# Tuning a nanobody against a Rubritalea DUF1499 protein

The target was a DUF1499 domain-containing protein from Rubritalea.

Target sequence: MLSLKLLAVWSHTRYTAHGVVDGKLAPNNLSPNSVCSEGETANIAPLAAEHVDSWENLQDAVESLSGRFILTEVNYLHAVFRTPLLGFEEDFEARYDKEAGCIHLRSASRVGFSDMGSNAKRVESLKRLVE

Starting nanobody, numbered sequentially along the chain: QVQLVESGGGVVQTGDSLMLSCTVSGHTVSSITVGWFRQTPRKQREFVAAIIGGTDIAIYGNSVKGRFTVSRDNAKNMVYLRMNSLKPEDTAVYFCAVSLSGYRIRRRPEYYDYWGQGTQVTVSS

Co-folded model of the target and the binder:
Amino acid sequence: MLSLKLLAVWSHTRYTAHGVVDGKLAPNNLSPNSVCSEGETANIAPLAAEHVDSWENLQDAVESLSGRFILTEVNYLHAVFRTPLLGFEEDFEARYDKEAGCIHLRSASRVGFSDMGSNAKRVESLKRLVE
Amino acid sequence: QVQLVESGGGVVQTGDSLMLSCTVSGHTVSSITVGWFRQTPRKQREFVAAIIGGTDIAIYGNSVKGRFTVSRDNAKNMVYLRMNSLKPEDTAVYFCAVSLSGYRIRRRPEYYDYWGQGTQVTVSS
Repeated sequence: MLSLKLLAVWSHTRYTAHGVVDGKLAPNNLSPNSVCSEGETANIAPLAAEHVDSWENLQDAVESLSGRFILTEVNYLHAVFRTPLLGFEEDFEARYDKEAGCIHLRSASRVGFSDMGSNAKRVESLKRLVE
Repeated sequence: QVQLVESGGGVVQTGDSLMLSCTVSGHTVSSITVGWFRQTPRKQREFVAAIIGGTDIAIYGNSVKGRFTVSRDNAKNMVYLRMNSLKPEDTAVYFCAVSLSGYRIRRRPEYYDYWGQGTQVTVSS
């Protein structure tokens, strides 16, 4: 418990999300502690942008689930979430692909080998609110 | 059929607070999304706030974030909009509305199934 709490606090000082590189979100981490909807390692579906307000609704959903925005651009956002109980910081990113009519998603832990499903659960919670 | 009655509108000064109430009949308020919209004579209805059915999540329009709070009283089957730091730009007819969709964020009026008659809020300089 104490050592996990110290690791969680240490995660707050680690480097942040990768952003958009060559027009895409970064692939999944090598460890099983991330989910991403694009690239060869994609393991979740993107969010369908079927409503004209889907991008704005995603921002509302992020805020309502206690995400802290780091960067918000017209087609990209980065927010940080903390896991319950221990407070590990995890990076959530989204890329709005207007031409494809979808929003690509990435949620990844900064530290640790396994996220115990926290990143996938976060994405599903966000999708339920927006879709 | 769901029926909605707004109350609590009036004339106030810039900087004042006001609380609007929406009485909901015909459906349990906890399982439906209740939203607040406002309208001036020459504009489309603007989204103000909503409390999402089946959750305690509230969402707000950008122009009112930090100033307005929406809340729900399940025992009275009512929803409230507390408006703080009112500005002349907040002058409008305020409507409460219900969306039966539940768990979903919906900002556009087209997604709301039932509407109240509206209550006037006027904020003077």

All structures and changes in binding described here were computed, not measured.

## Design 1: I57N, R104G, R107S

Together, I57N, R104G and R107S were predicted to impair binding. In the starting baseline, CDR2 residue Ile57 packed against the target's Ser64 and Leu129. In CDR3, Arg104 hydrogen-bonded to the backbone of target Glu131, and Arg107 formed a salt bridge with target Asp60. The variant could not be placed reliably, perhaps because it gave up both hydrophobic packing and positive charge.

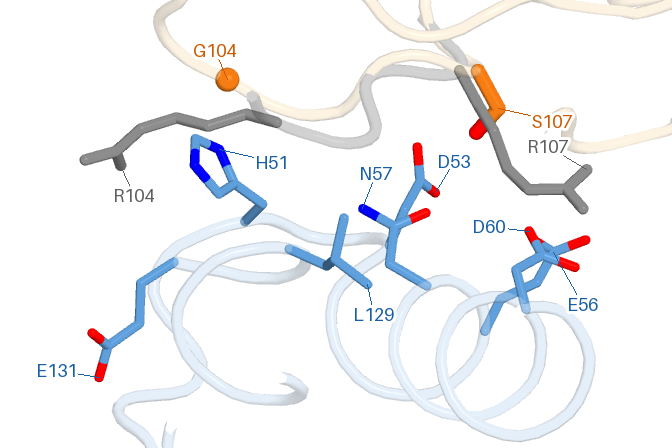
R107S and R104G overlaid on the baseline pose near target Asp60 and Glu131, with old side chains gray, new ones orange and target residues blue. Each close-up shows one of several predicted models, with close polar atoms joined by dashes; the discussion ignores those that don't recur across predictions.

## Design 2: I57D, I105A

Computed binding went down with I57D and I105A. CDR3 residue Ile105 had rested against the target's Asn57, Asp60, Ala61 and Leu129, while its backbone hydrogen-bonded to Asn57 and Leu129. No dependable pose emerged. Alanine would fill less of that space, and aspartate would put a charge beside a leucine, so either could have contributed.

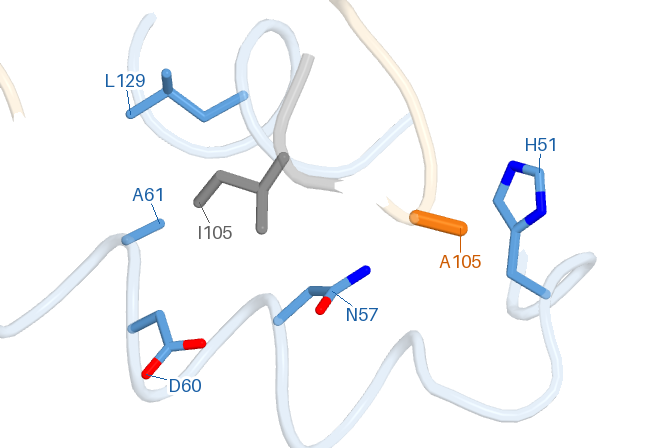
I105A superimposed on the baseline pose, with target Asn57, Asp60, Ala61 and Leu129.

## Design 3: R106K, Y111K

The CDR3 pair R106K and Y111K was predicted to be damaging. Arg106 had donated a hydrogen bond to the backbone of target Glu131, and Tyr111 had both packed against and hydrogen-bonded to target His51. The mutant's placement was uncertain. Lysine lacks the flat face that arginine and tyrosine share, which may have mattered at either position.

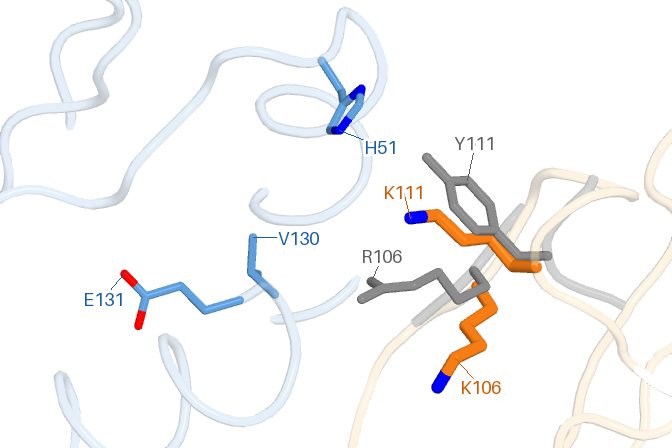
R106K and Y111K beside target His51, Val130 and Glu131.

## Design 4: Y103Q, R107Y

With Y103Q and R107Y, the modelled interface deteriorated. Tyr103 in CDR3 had only grazed the target's Arg128 and Leu129, whereas Arg107 had paired with target Asp60. The model found no convincing arrangement. Neutral tyrosine cannot form that salt bridge, making R107Y a plausible cause, though it was not tested alone.

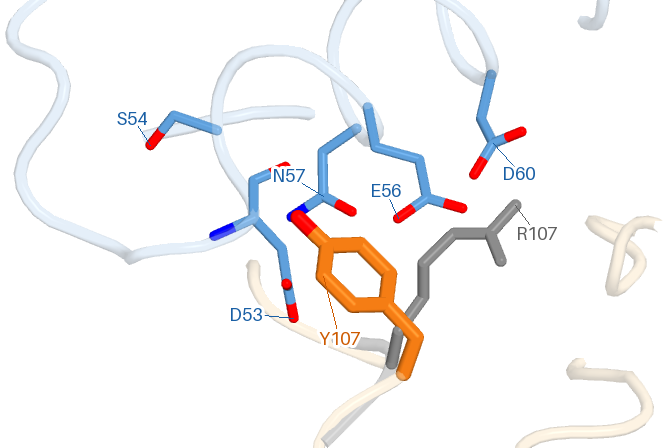
R107Y placed on the baseline pose near target Glu56, Asn57 and Asp60.

## Design 5: I57M, Y103L, R104Y

Combining I57M, Y103L and R104Y was predicted to diminish binding, and the variant's orientation was unresolved. Methionine kept position 57 hydrophobic but changed its shape, while leucine replaced a tyrosine with little target contact. Tyr104 removed the positive charge beside target Glu131. The individual effects could not be separated, and the starting nanobody remained the baseline.

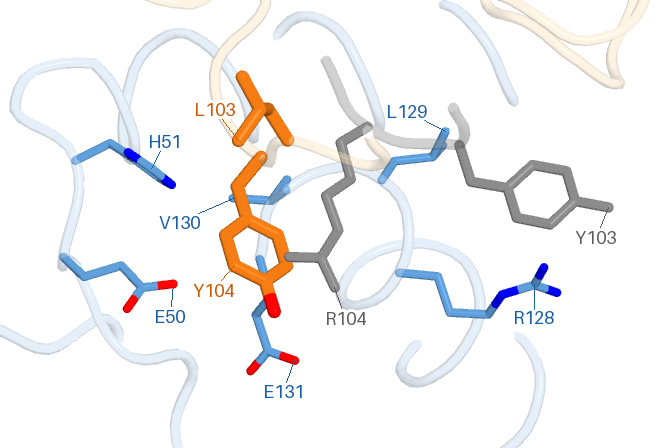
R104Y and Y103L overlaid on the baseline pose beside target Arg128, Leu129 and Glu131.

## Design 6: R104K, R108S

R104K with R108S was predicted to improve binding. Lys104 kept arginine's packing and hydrogen bond with target Glu131, and also reached the backbone of target Arg128. Its ammonium group probably suited the carbonyls exposed at that helix end. Further along CDR3, Ser108 hydrogen-bonded to target Asp53, where arginine had only packed.

The binder's Tyr103 also settled against target Leu129, and Arg106 gained a hydrogen bond to the backbone of target Val130. Both mutations entered the baseline.

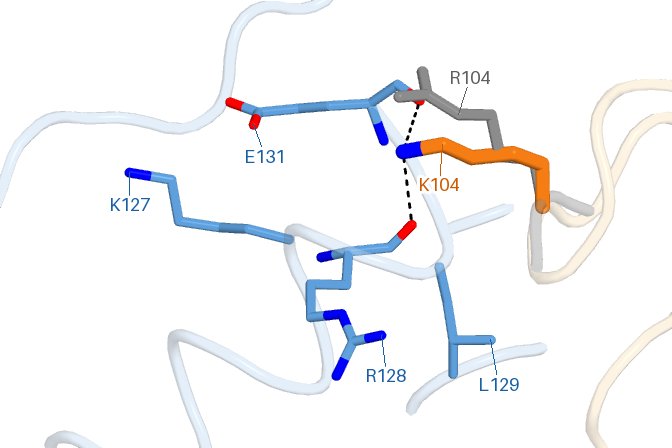
R104K with target Arg128, Leu129 and Glu131.

## Design 7: Y103W

On its own, Y103W was predicted to impair binding. Tyr103 had by now been lying against the target's Arg128 and Leu129, but the tryptophan variant had no trustworthy pose. The larger ring may have crowded this edge of the interface.

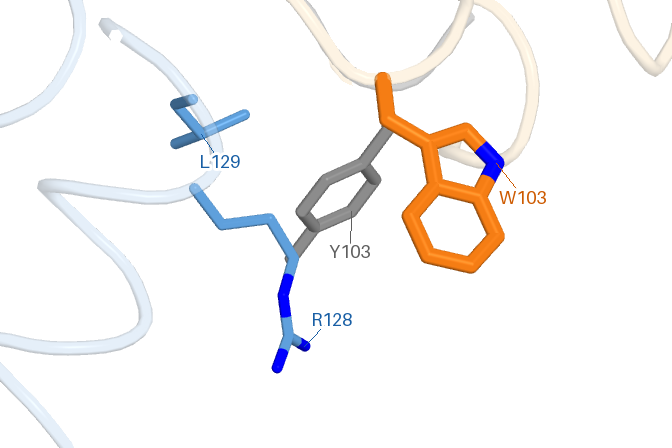
Y103W next to target Arg128 and Leu129.

## Design 8: A58T

A58T in CDR2 was predicted to be tolerated, with computed binding about the same. Ala58 had made no lasting target contact, and threonine merely brushed target Ser64. The position appeared peripheral, and the baseline kept its alanine.

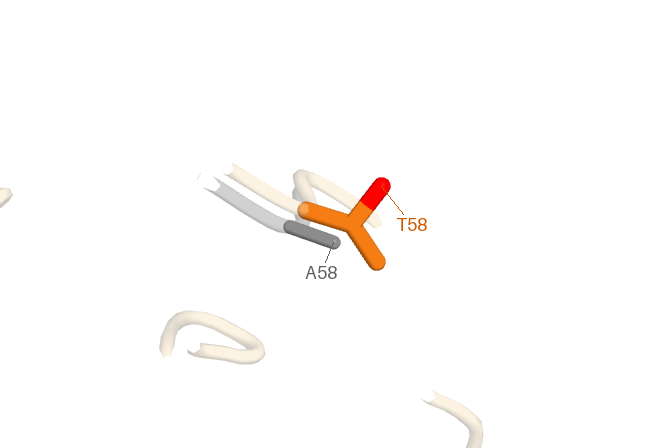
A58T, with no target residue near enough to be drawn.

## Design 9: I105Y, Y111W

Computed binding dropped sharply with I105Y and Y111W, and the complex could not be modelled with confidence. Tyrosine may have been too large for Ile105's site by target Ala61 and Leu129, disturbing the adjacent backbone hydrogen bonds. Tryptophan at 111 also lacked the hydroxyl that tyrosine could offer target His51.

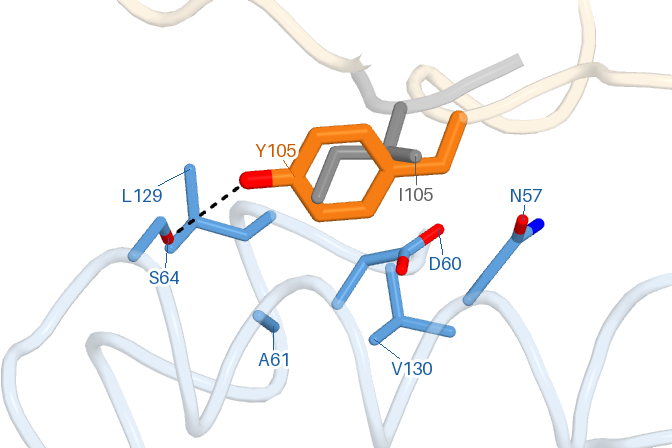
I105Y among target Asn57, Asp60, Ala61, Ser64 and Leu129.

## Design 10: I105V, Y111E

I105V and Y111E were predicted to be highly damaging. No reliable binding mode remained. Valine is just one carbon smaller than isoleucine, but could have loosened the fit against target Ala61 and Leu129. Glutamate replaced the ring beside target His51 with a negative charge, possibly repelled by the acidic surface nearby.

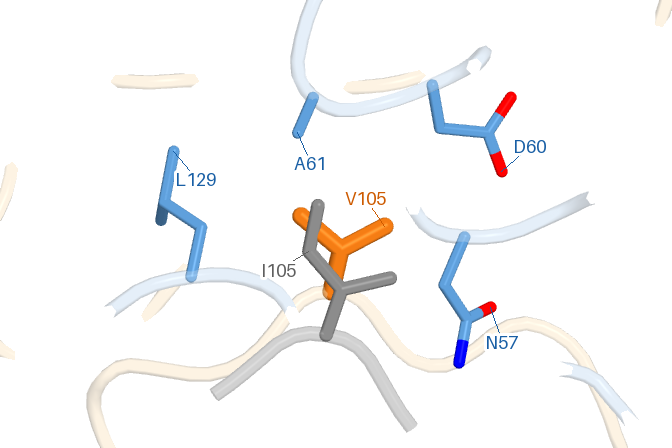
I105V facing target Asn57, Asp60, Ala61 and Leu129.

## Design 11: I59L, R106L, R107N

The modelled interface deteriorated badly under I59L, R106L and R107N. In the baseline, CDR2 residue Ile59 packed against target Asp60, the salt-bridge partner of Arg107. Arg106 hydrogen-bonded to the target's His51 and the backbones of Val130 and Glu131. Leucine's side chain cannot donate hydrogen bonds and asparagine is uncharged, which may explain why no clear pose formed.

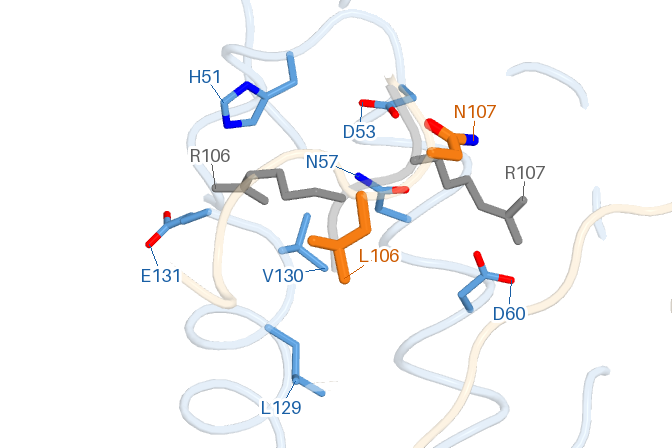
R106L and R107N superimposed on the baseline pose near target His51, Asp60, Val130 and Glu131.

## Design 12: I32V, Y111R

I32V and Y111R were predicted to boost binding. Position 32 in CDR1 had no stable target contact before or after. Arg111 preserved tyrosine's packing and hydrogen bond with target His51, while adding positive charge near an acidic helix. The binder's Glu110 gained a hydrogen bond to His51, and Arg106 lost its links to His51 and target Val130.

The added charge may have helped, although the contacts did not clearly explain the gain. Both mutations were carried forward.

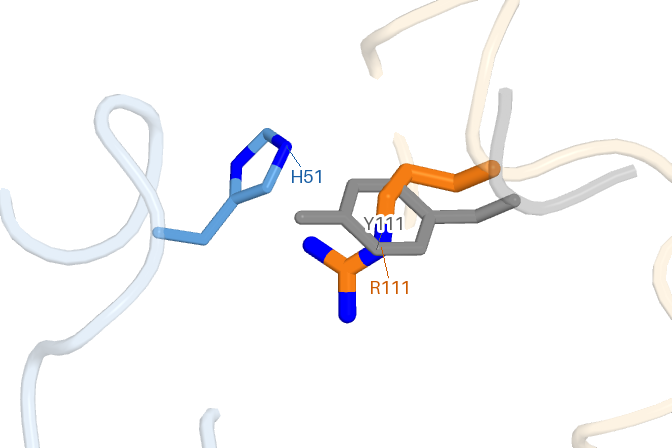
Y111R alongside target His51.

## Design 13: R106M, R111H

Computed binding fell steeply with R106M and R111H, leaving the pose in doubt. Arg106 had only skimmed the target's Val130 and Glu131 in this baseline, while Arg111 engaged target His51. Methionine is neutral and histidine mostly so, and the loss of positive charge may have mattered beyond those direct contacts.

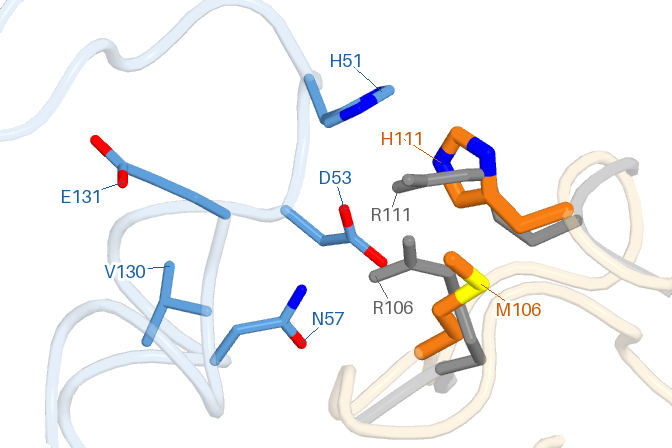
R111H and R106M with target His51, Asp53, Val130 and Glu131.

## Design 14: R107W, S108N

R107W plus S108N was predicted to diminish binding severely. Arg107 had been bridging the target's Glu56 and Asp60, and Ser108 had hydrogen-bonded to target Asp53 through both backbone and side chain. The variant did not dock convincingly. Bulky, neutral tryptophan was probably a poor match for those carboxylates, though asparagine may also have disturbed the fit.

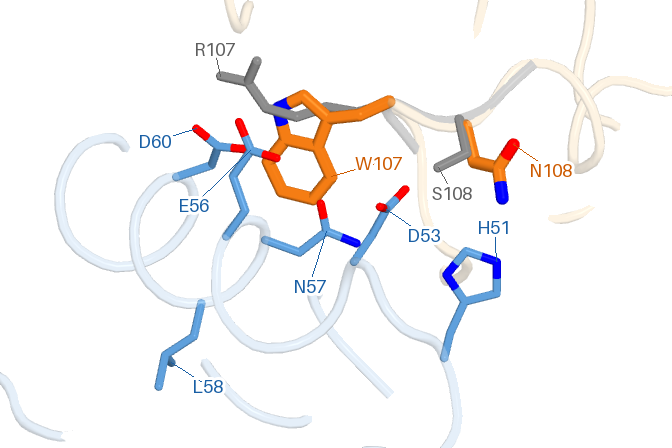
R107W and S108N laid over the baseline pose near target Asp53, Glu56 and Asp60.

## Design 15: Y103G

The single mutation Y103G was predicted to be advantageous. Glycine gave up most of tyrosine's contact with the target's Arg128 and Leu129, but the rest of CDR3 adjusted. Arg106 hydrogen-bonded to the backbones of target Val130 and Glu131, and the backbone of Arg107 bonded to target Asp53. Glu110 and Arg111 lost their hydrogen bonds to target His51.

Less bulk or greater flexibility may have let the loop seat better, consistent with tryptophan's poorer result here. Gly103 joined the baseline.

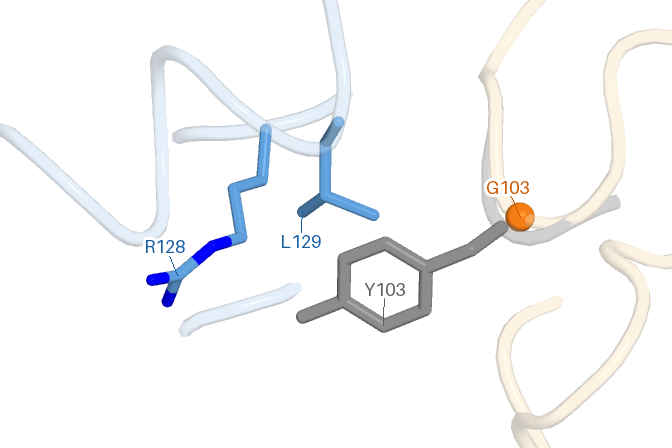
Y103G near target Arg128 and Leu129.

## Design 16: I57W, K104T

I57W and K104T were predicted to impair binding greatly, and no credible pose was found. Threonine was probably too short to replace Lys104's hydrogen bonds to the backbones of target Arg128 and Glu131. Tryptophan may also have overfilled Ile57's place against the target's Ser64 and Leu129.

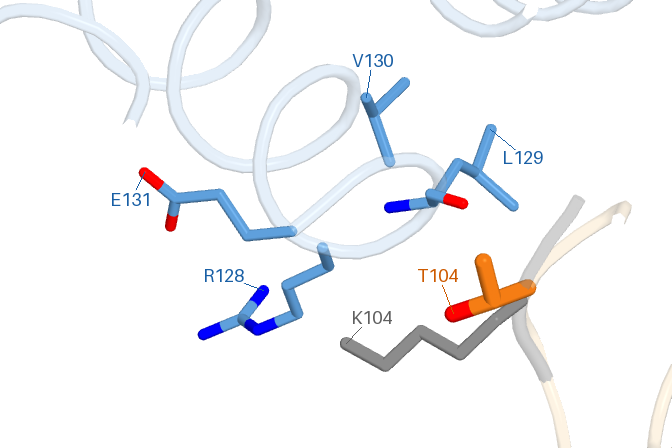
K104T overlaid on the baseline pose, with target Arg128, Leu129, Val130 and Glu131.

## Design 17: T55V, S99N, S108R

Computed binding went up with T55V, S99N and S108R. Val55 in CDR2 lightly touched target Leu129, where threonine had made no steady contact, and CDR3 position 99 stayed out of contact. The restored Arg108 traded serine's hydrogen bonds to target Asp53 for a salt bridge with target Glu56, while still packing against Asp53.

Ile59 lost its packing against target Asp60, and Arg107 lost its packing against Glu56 and its backbone bond to Asp53. Arg108's salt bridge, absent in the starting design, may have offset this, but its share was not isolated. All three mutations were kept.

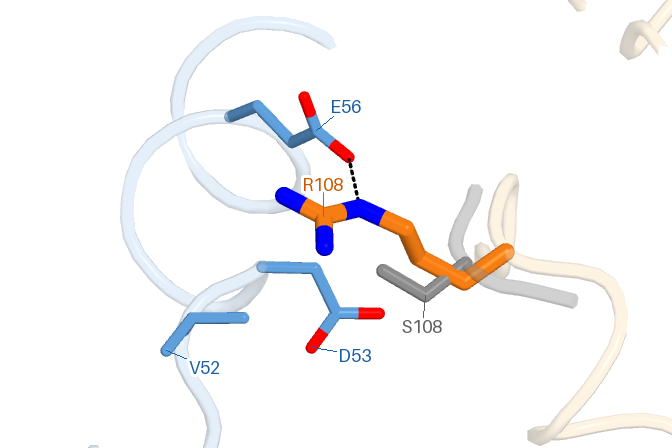
S108R beside target Val52, Asp53 and Glu56.

## Design 18: I57Y, R107K, R111H

With I57Y, R107K and R111H, the modelled interface deteriorated. Tyr57 still packed against target Ser64 and gained a hydrogen bond to target Glu63, but left target Leu129. Lys107 formed salt bridges with the target's Glu56 and Asp60, while Arg108 lost its own to Glu56. His111 stayed against target His51 but lacked the salt bridge Arg111 had been making with target Asp53.

These losses apparently outweighed the new contacts, including Ile59's return to Asp60 and Arg106's hydrogen bond to His51. The baseline was unchanged.

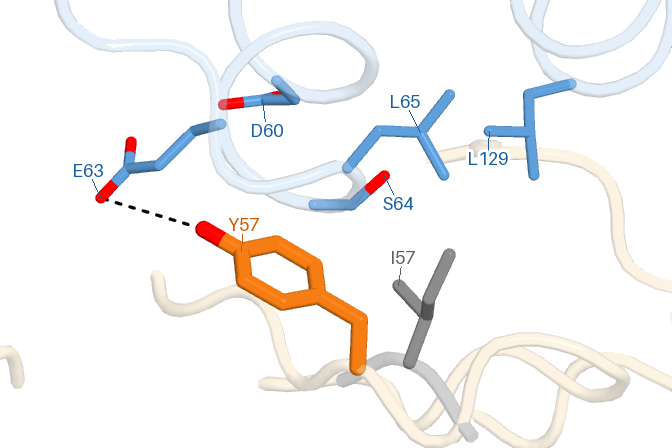
I57Y with target Glu63, Ser64 and Leu129.

## What the predictions favored

Design 17 was the best overall, with a confidently modelled interface and far better predicted binding than the start. It carried I32V, T55V, S99N, Y103G, R104K and Y111R, with position 108 back at arginine.

Final sequence: QVQLVESGGGVVQTGDSLMLSCTVSGHTVSSVTVGWFRQTPRKQREFVAAIIGGVDIAIYGNSVKGRFTVSRDNAKNMVYLRMNSLKPEDTAVYFCAVNLSGGKIRRRPERYDYWGQGTQVTVSS

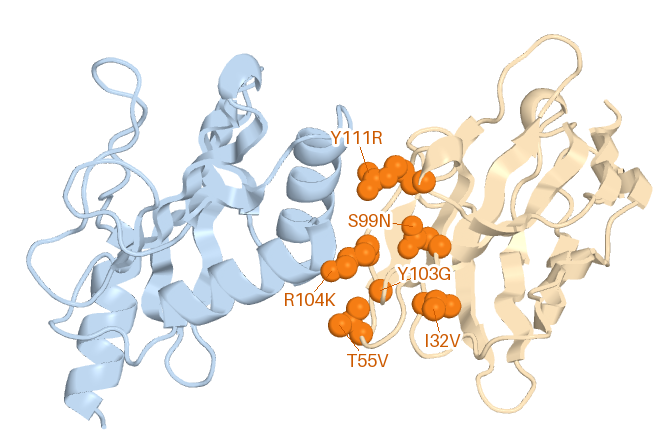
The final complex, with the target pale blue, the binder pale orange and side chains that differ from the start as orange spheres.

The predictions favored a positively charged CDR3 built around a hydrophobic anchor. Ile105 packed against the target's Asp60, Ala61 and Leu129, secured by backbone hydrogen bonds to Asn57 and Leu129. The binder's Ile57 covered target Ser64 and Leu129 from CDR2.

Along the target's acidic helix, the preferred side chains were long and basic: Arg107 paired with Asp60, Arg108 with Glu56, and Arg111 with Asp53 while resting on His51. Position 108 also accepted serine. At the target's C-terminal end, hydrogen-bond donors suited the backbone, with Lys104 reaching Arg128 and Glu131, and Arg106 reaching Val130. Position 103 did best as glycine.

The predictions argued against tryptophan at 103, replacing either isoleucine at 57 or 105, removing the charge at 104, 106 or 107, and placing an acid at 111. Apart from Y103W, those warnings came from combined mutations, so they were less certain for any single position.